# Side-chain swaps in a minibinder against a winged helix protein

The target is a winged helix DNA-binding domain-containing protein from an unclassified Microbacterium.

Target sequence: MDPACLRSDAATLLTALTPGKKRRSTIRGILSTWDMVQVGMPSRETLEATAGALSAAKLITIDDDWRLSLTAEGARIRAIPSGWAGMRTLPSVIEKHLPPLATDPRVTLPAELYDSARADHLRPRRGTPRGLRWFLEWGQPSWRRNRDR

Starting binder sequence: MSRIERFDALIAILEAFDDDDDDDDGRRFRANKRLLIEMTKSARDNGLYDEFESLQQLAGHLFRRHYLGQ

Modelled complex:
């Protein structure tokens, strides 16, 4: 694991965890949010290494069912950027406030748990709402067609 | 469209697409949409206007994954 990638991944994982006292996050929910934030899902190995590093730094806890919770310090770091705007944090801001991180080989994410969560996340939804195709086309960068190269 | 108007437009679009199904996928979609709205508001309010294209890409990816399985 590249150390620079570990810090960025750790910020993403903290962003993906549910804020609040006694809130627990499932791997399924974490994959869902991570996938949005990074425009792609982590590998099992990446999620394992990232969770281990945050647990070793005492920013999260990992229970026997692999539900993740913020510790008091993790919650504080997760909240720092939102104090100005009262809003959820940008991962790039969280990254700046992380302590030094290192992987923890004792932390092992079961493959079957990860694989099941990944499959659930990728399951197609019924129906397509009106306007979706318009929005996906609006979301395409048109600057390439308008720039002189 | 002004820099700020683009952020407001993205927020409005995110708010317009809903999935009120009472299942885990619906709840996760709504939670992710809320997070993205808050990220978009934060970037707008802090003058991080260069983040617009990234936020727009995240929204597209969220919708393609959720509605299309892509």
């Amino acid at each position: 694991m590249d150390p620079a990638c570990l810090r960025s991944d750790a910020a993403t994982l903290l962003t993906a965890l549910t804020p609040g006292k006694k809130r627990r996050s499932t791997i399924r929910g974490i994959l869902s949010t991570w996938d949005m934030v990074q425009v792609g899902m982590p590998s099992r190995e990446t999620l394992e290494a990232t969770a281990g590093a945050l647990s070793a730094a005492k920013l999260i806890t990992i229970d026997d069912d692999w539900r993740l919770s913020l510790t008091a310090e993790g919650a504080r770091i997760r909240a720092i950027p939102s104090g100005w705007a009262g809003m959820r944090t940008l991962p790039s801001v969280i990254e700046k406030h992380l302590p030094p991180l290192a992987t923890d080989p004792r932390v092992t994410l079961p493959a079957e748990l990860y694989d099941s969560a990944r499959a659930d996340h990728l399951r197609p939804r019924r129906g397509t709402p009106r306007g979706l195709r318009w929005f996906l086309e609006w979301g395409q960068p048109s600057w390439r067609r308008n720039r002189d190269r | 469209m002004s820099r700020i108007e683009r952020f407001d437009a993205l927020i409005a679009i995110l708010e317009a697409f809903d999935d009120d199904d009472d299942d885990d996928d619906g709840r996760r979609f709504r939670a992710n949409k809320r997070l993205l709205i808050e990220m978009t508001k934060s970037a707008r309010d802090n003058g991080l206007y260069d983040e617009f294209e990234s936020l727009q890409q995240l929204a597209g990816h969220l919708f393609r994954r959720h509605y299309l399985g892509q």

Every structure and binding outcome described here comes from computation rather than experiment.

## The helical face and its rim

The first round combines R28E, K41V, Q57F and G60K. The binder's R28 lies against the target's like-charged R28, Q57 touches target V39, G60 grazes target F135 and L136, and K41 has no steady partner. The variant's predicted affinity is maintained. E28 turns the repulsion into a salt bridge and K60 hydrogen-bonds to the target backbone, but these contacts bring no net gain. Only improvements are carried forward, so the start remains the best design so far.

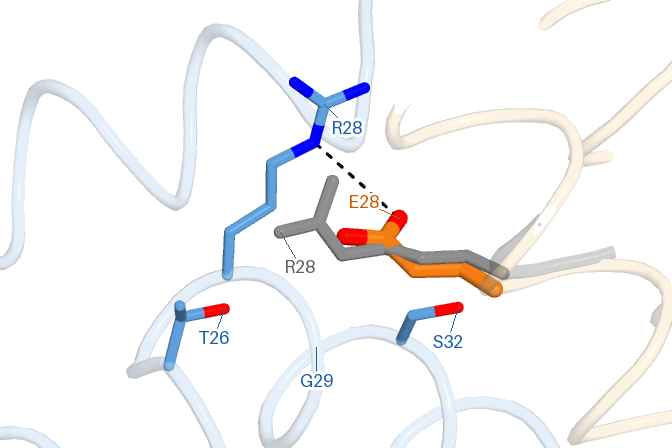
R28E near target R28 and G29, with the old side chain gray, the new one orange and target residues blue. Here and below, any dashes link polar atoms that lie close in one sampled model; the discussion ignores those that don't recur across predictions.

S54E alters a binder residue without a steady partner, and F63L one packed against target L132 and F135. Carrying both, the modelled complex appears far less stable. E54 forms a salt bridge with target R88, and L63 keeps the same neighbours. Leucine may fill this hydrophobic site less well than a ring, although the swaps cannot be separated.

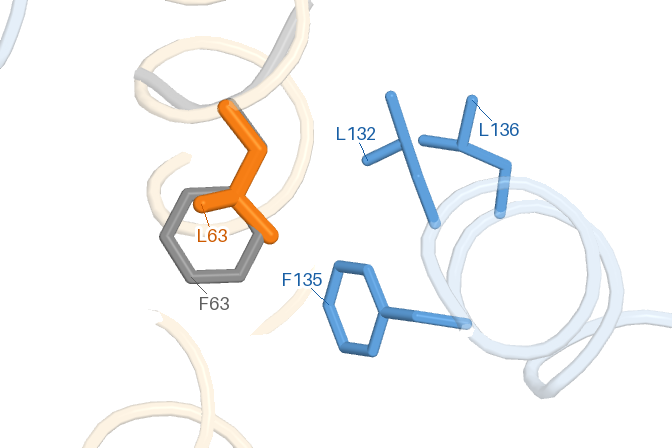
F63L beside target L132, F135 and L136.

S42F and N46T lie on the binder's second helix, where S42 makes no lasting contact and N46 brushes target W84 and A85. In terms of predicted binding, the pair is a large step backward. F42 packs against those two target residues, while binder N32 loses its packing on target T33. The bulky ring may nudge the helix out of position.

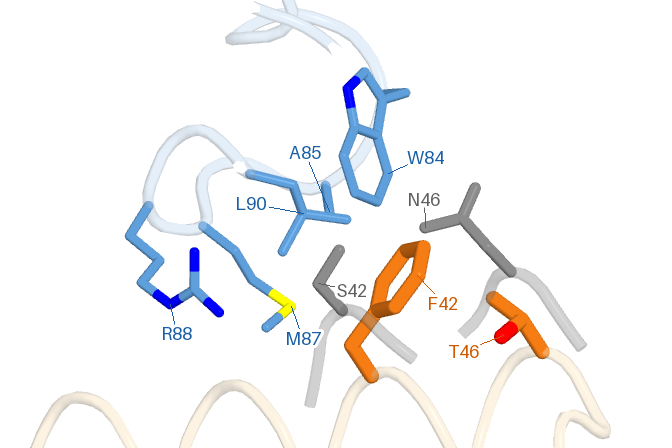
S42F and N46T near target W84, A85 and M87.

## Around the target's R28 and D35

The next round makes R28H, M39L, H61L and L68Q. Binder R28 faces target R28, M39 skims target T89 to P91, H61 hydrogen-bonds to target D35, and L68 rests on target L132. Predicted affinity decreases sharply. No reliable binding arrangement emerges. Leucine cannot reproduce the histidine's hydrogen bonds, which offers one possible cause.

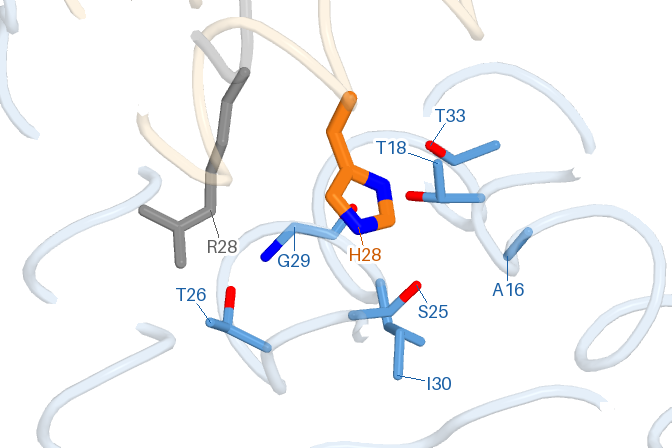
R28H near target T26, G29 and T33.

E38S shortens a binder residue lying on target M87, while R65K changes one that pairs with target D35 and packs against target H121 and L122. The modelled complex appears much less stable. Its geometry is uncertain. Lysine retains the charge but lacks arginine's broad hydrogen-bonding head, which may matter, as may the shorter reach of serine.

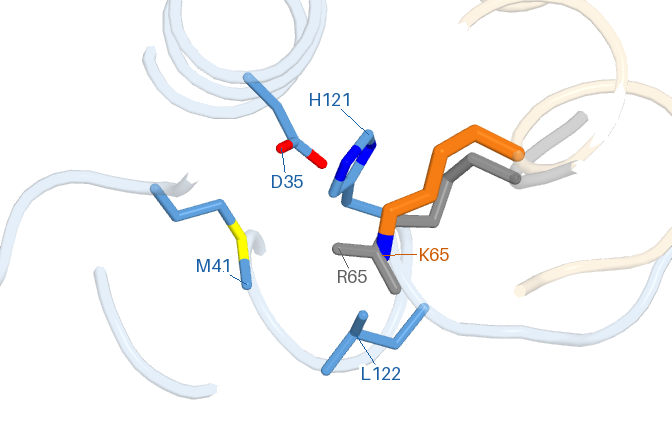
R65K beside target D35, H121 and L122.

D21Y, R28E, L58W and H61D follow. On the target, the original residues meet R125 and R126, R28 and G29, V37 and V39, and D35, respectively. For predicted binding, the set is a major setback. The binder finds no dependable placement. Since R28E was tolerated earlier, suspicion falls on the others: an acid facing target D35, a bulky tryptophan and the removal of an acid that paired with arginines.

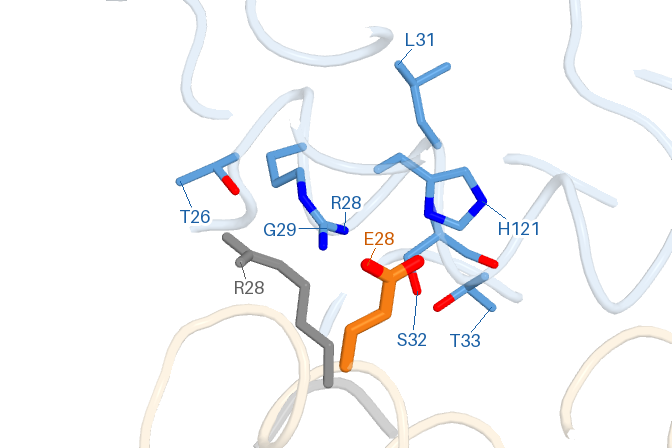
R28E, laid onto the earlier design's pose, near target R28, S32 and T33.

M39I and R64V replace the binder methionine skimming target T89 to P91 and an arginine resting on target L136. The variant's predicted affinity falls steeply. I39 settles against target W84, G86 and M87, and V64 still touches target L136, but binder Q56 loses its backbone hydrogen bond to target W138. Both new residues are β-branched and may suit their helices poorly.

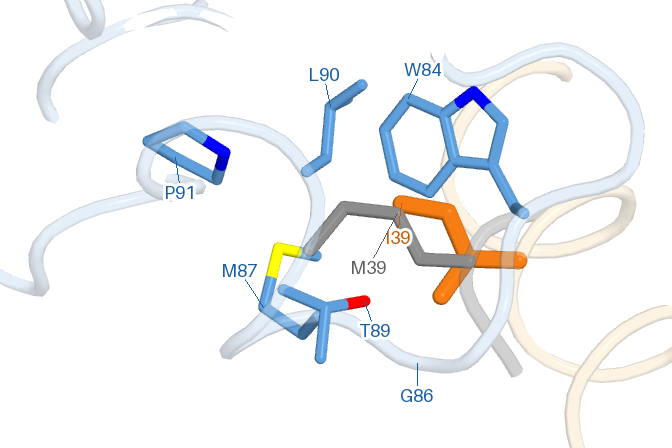
M39I near target W84, G86 and M87.

## The target's S32 and T33 and their surroundings

R28Q and Q57E change the binder arginine facing target R28 and the glutamine on target V39. Carrying them, the modelled complex appears more stable, and this becomes the best design so far. Q28 hydrogen-bonds to target T33 and the backbone of target G29, while E57 still touches target V39. A neutral polar group plausibly relieves repulsion while suiting this surface, though neither swap is tested alone.

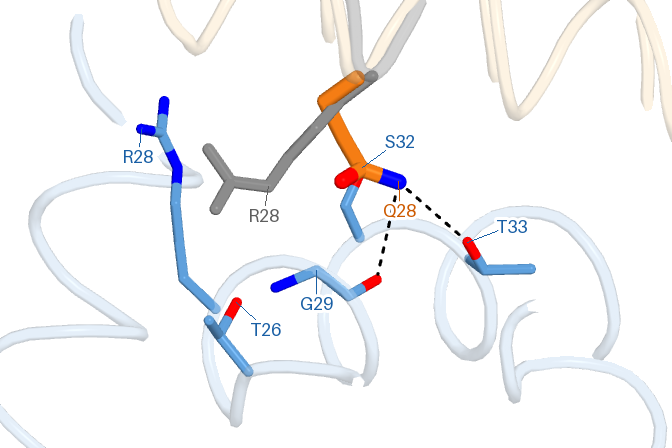
R28Q beside target G29, S32 and T33.

D19E, N32Q, F52Y and Q56K are applied to that design. Binder D19 pairs with target R125, N32 hydrogen-bonds to target S32 and T33, and F52 and Q56 lie on target W138. In predicted binding, this is a large step backward. No trustworthy complex is obtained. Glutamine's extra methylene could misplace the amide at binder position 32, but any of the swaps might contribute.

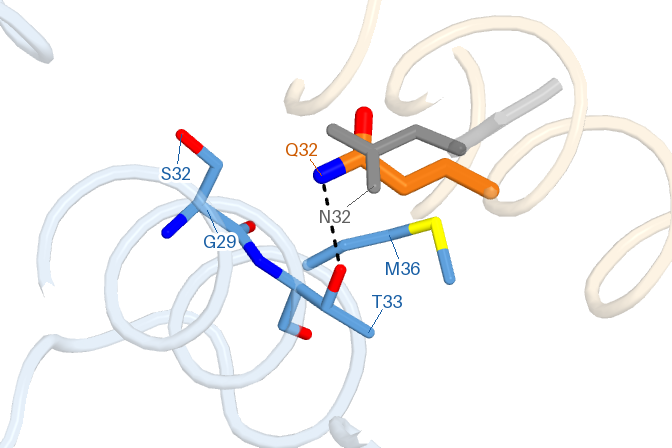
N32Q near target G29, S32, T33 and M36.

N32Q returns with D23T, D25Y and A59M. Besides the bonds from N32 to target S32 and T33, this involves binder D25, paired with target R28 and R123, A59, against target F135, and the currently unpartnered D23. Predicted affinity drops greatly. The binder's position is again unresolved. Lost salt bridges or crowding by methionine are as plausible as the longer amide.

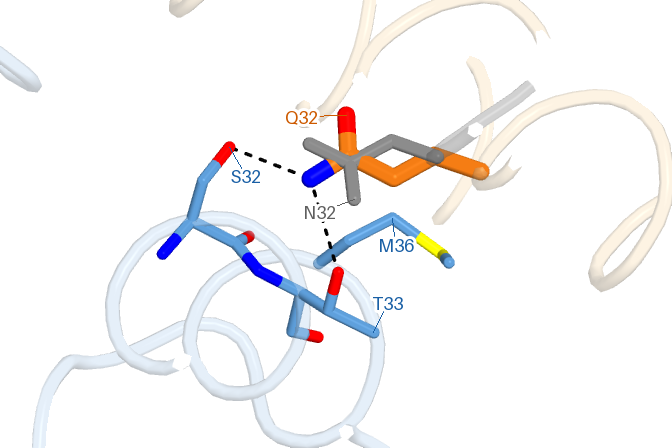
N32Q beside target S32, T33 and M36.

L10M and N32A replace a binder leucine on target F135 and W138 and the asparagine bonded to target S32 and T33. The modelled complex appears far less stable. M10 retains only target W138, A32 scarcely reaches the target, and binder Q28 loses its bond to target T33. Weakening both the aromatic packing and the polar network probably explains the decline.

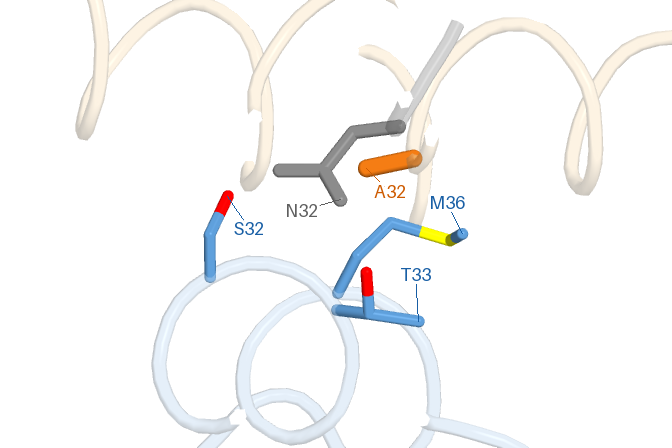
N32A near target S32, T33 and M36.

N32D comes with Q56K, E57K and L58M. Binder N32 bonds to target S32 and T33, Q56 to the backbone of target W138, E57 touches target V39, and L58 covers target M36, V37 and V39. In terms of predicted binding, the set is an improvement, and it becomes the best design so far. D32, shaped like asparagine, preserves the hydrogen bonds. K56 still packs on target W138 without the backbone bond, K57 barely reaches target V39, and M58 holds target M36 and V37. Binder M39 now packs on target P91 and binder E51 bonds to target S92, suggesting a favorable resettling that no single swap can claim.

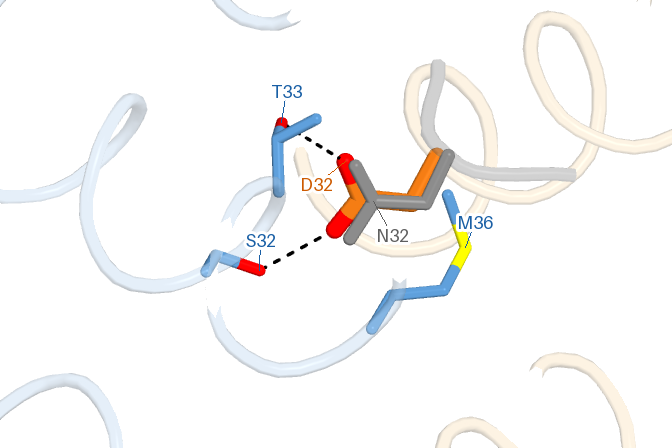
N32D beside target S32, T33 and M36.

D19E and K57R alter a binder aspartate that now lacks a steady partner and the lysine grazing target V39. Predicted affinity is maintained, so neither is kept. E19 gains a salt bridge to target R126, while R57 remains marginal. Such an exposed ion pair may be worth little in water.

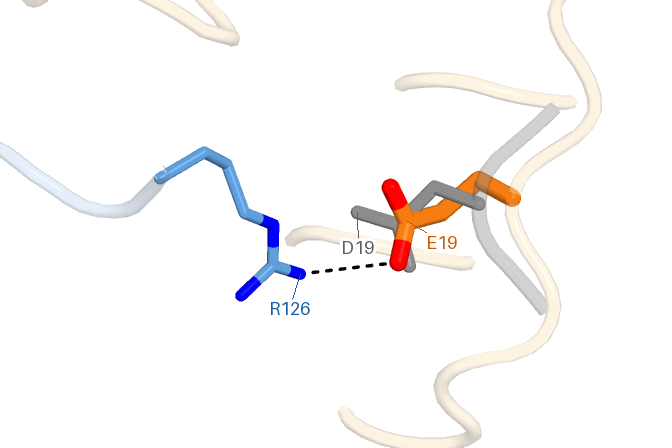
D19E near target R126.

D32Y and E38T replace the binder aspartate bonded to target S32 and T33 and a glutamate just reaching target T89. The modelled complex appears much less stable. No clear binding mode results. Tyrosine is probably too large for the site, although both rounds that shorten binder E38 also fare badly.

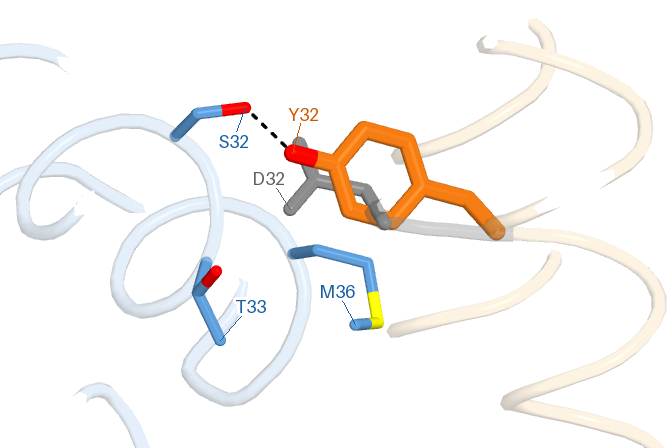
D32Y near target S32, T33 and M36.

## The target's aromatic patch and adjoining loop

M1A and R6Q change binder residues with no steady target contact. For predicted binding, they are neither a gain nor a loss, and are left behind. Q6 only brushes target W138, consistent with both positions being peripheral.

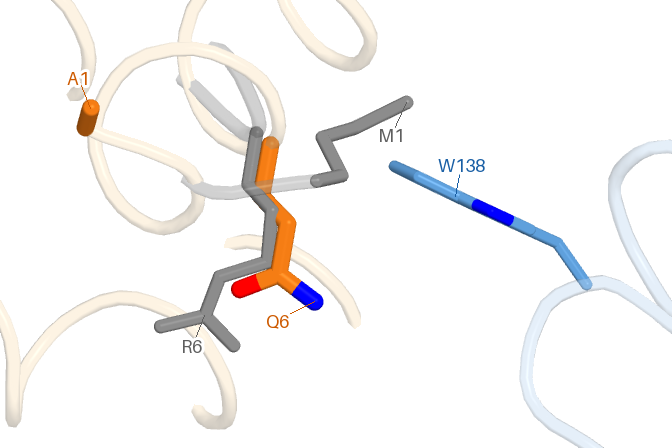
R6Q and M1A, with target W138.

M1R alters the binder's free end, and I13Q an isoleucine packed against target W134, F135 and W138. Predicted affinity holds steady, and the best design so far stands. Q13 retains only target F135. The contacts do not explain why this thinner packing is tolerated.

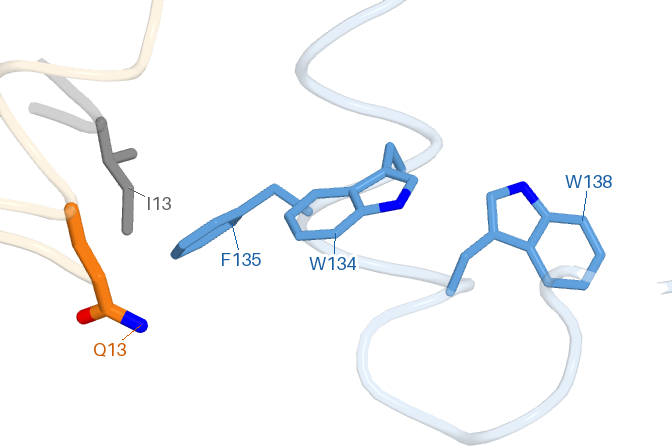
I13Q beside target W134, F135 and W138.

I13Y changes that same isoleucine on the target's aromatic patch, while A43F enlarges a binder alanine against target L90. The modelled complex appears less stable. Y13 packs on target F135 and bonds to the backbone of target G131, and F43 stays on target L90, but binder E51 loses its bond to target S92. Because glutamine also reduced packing at position 13 without penalty, added bulk at either site seems the likelier cause.

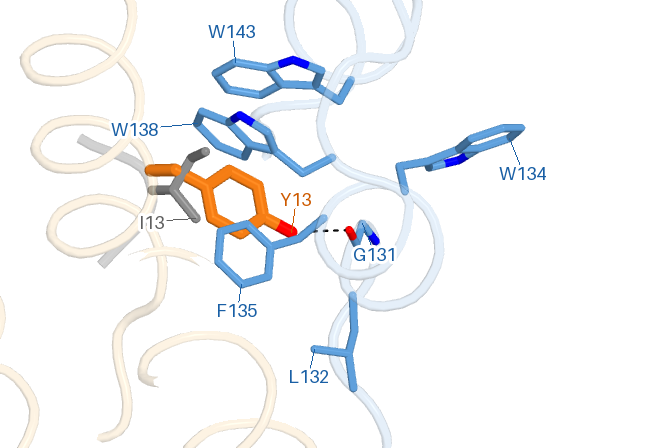
I13Y near target G131, W134, F135 and W138.

L35M, L48W, Y67R and L68N come together. Binder L35 touches target T15, L48 grazes target L90 and V93, and Y67 and L68 cover target L132, with Y67 also on target P129. In predicted binding, this is a step backward. M35 moves to target T33 and W48 packs on target L90 and V93, but R67, N68 and binder F17 all leave target L132. Uncovering that leucine, and placing R67 against the like-charged target R125, may outweigh the added packing.

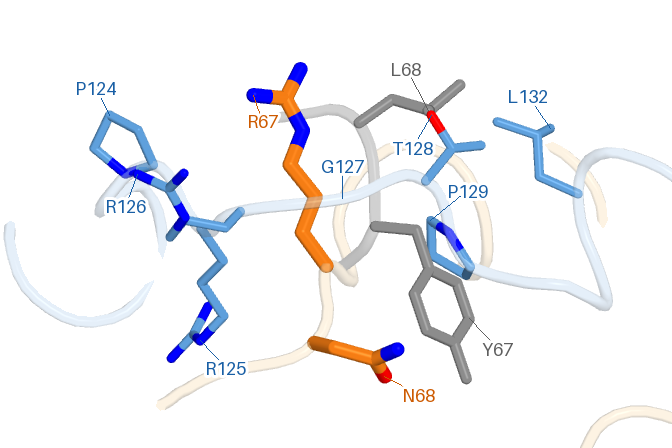
Y67R and L68N near target R125, P129 and L132.

## The interface as a whole

The best design overall carries R28Q, N32D, Q56K, Q57K and L58M. It is predicted to bind far better than the start, with a confidently modelled interface.

Final binder sequence: MSRIERFDALIAILEAFDDDDDDDDGRQFRADKRLLIEMTKSARDNGLYDEFESLKKMAGHLFRRHYLGQ

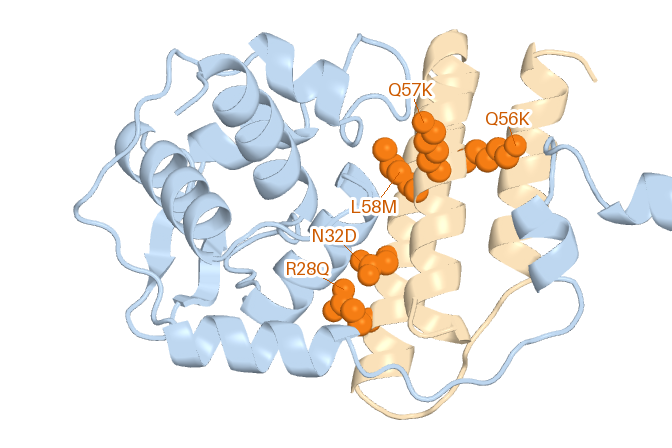
The final complex, with the target pale blue, the binder pale orange and side chains that differ from the start as orange spheres.

The predictions favor a short hydrogen-bonding side chain, aspartate or asparagine, at binder position 32, facing target S32 and T33, with a neutral glutamine at 28. They favor keeping binder H61 and R65 against target D35, and acidic D23 and D25 beside the target's arginines. Hydrophobic binder residues supply the packing: L36, M58 and L62 on target M36, M39 on target P91, and L10, F17, A59, F63, Y67 and L68 across target P129 to F135.

Because every round combines swaps, the cautions are inferences. The predictions disfavor enlarging or truncating binder position 32, shortening E38, adding rings at 42 or 43, and uncovering target L132. Extra salt bridges do not by themselves improve predicted binding.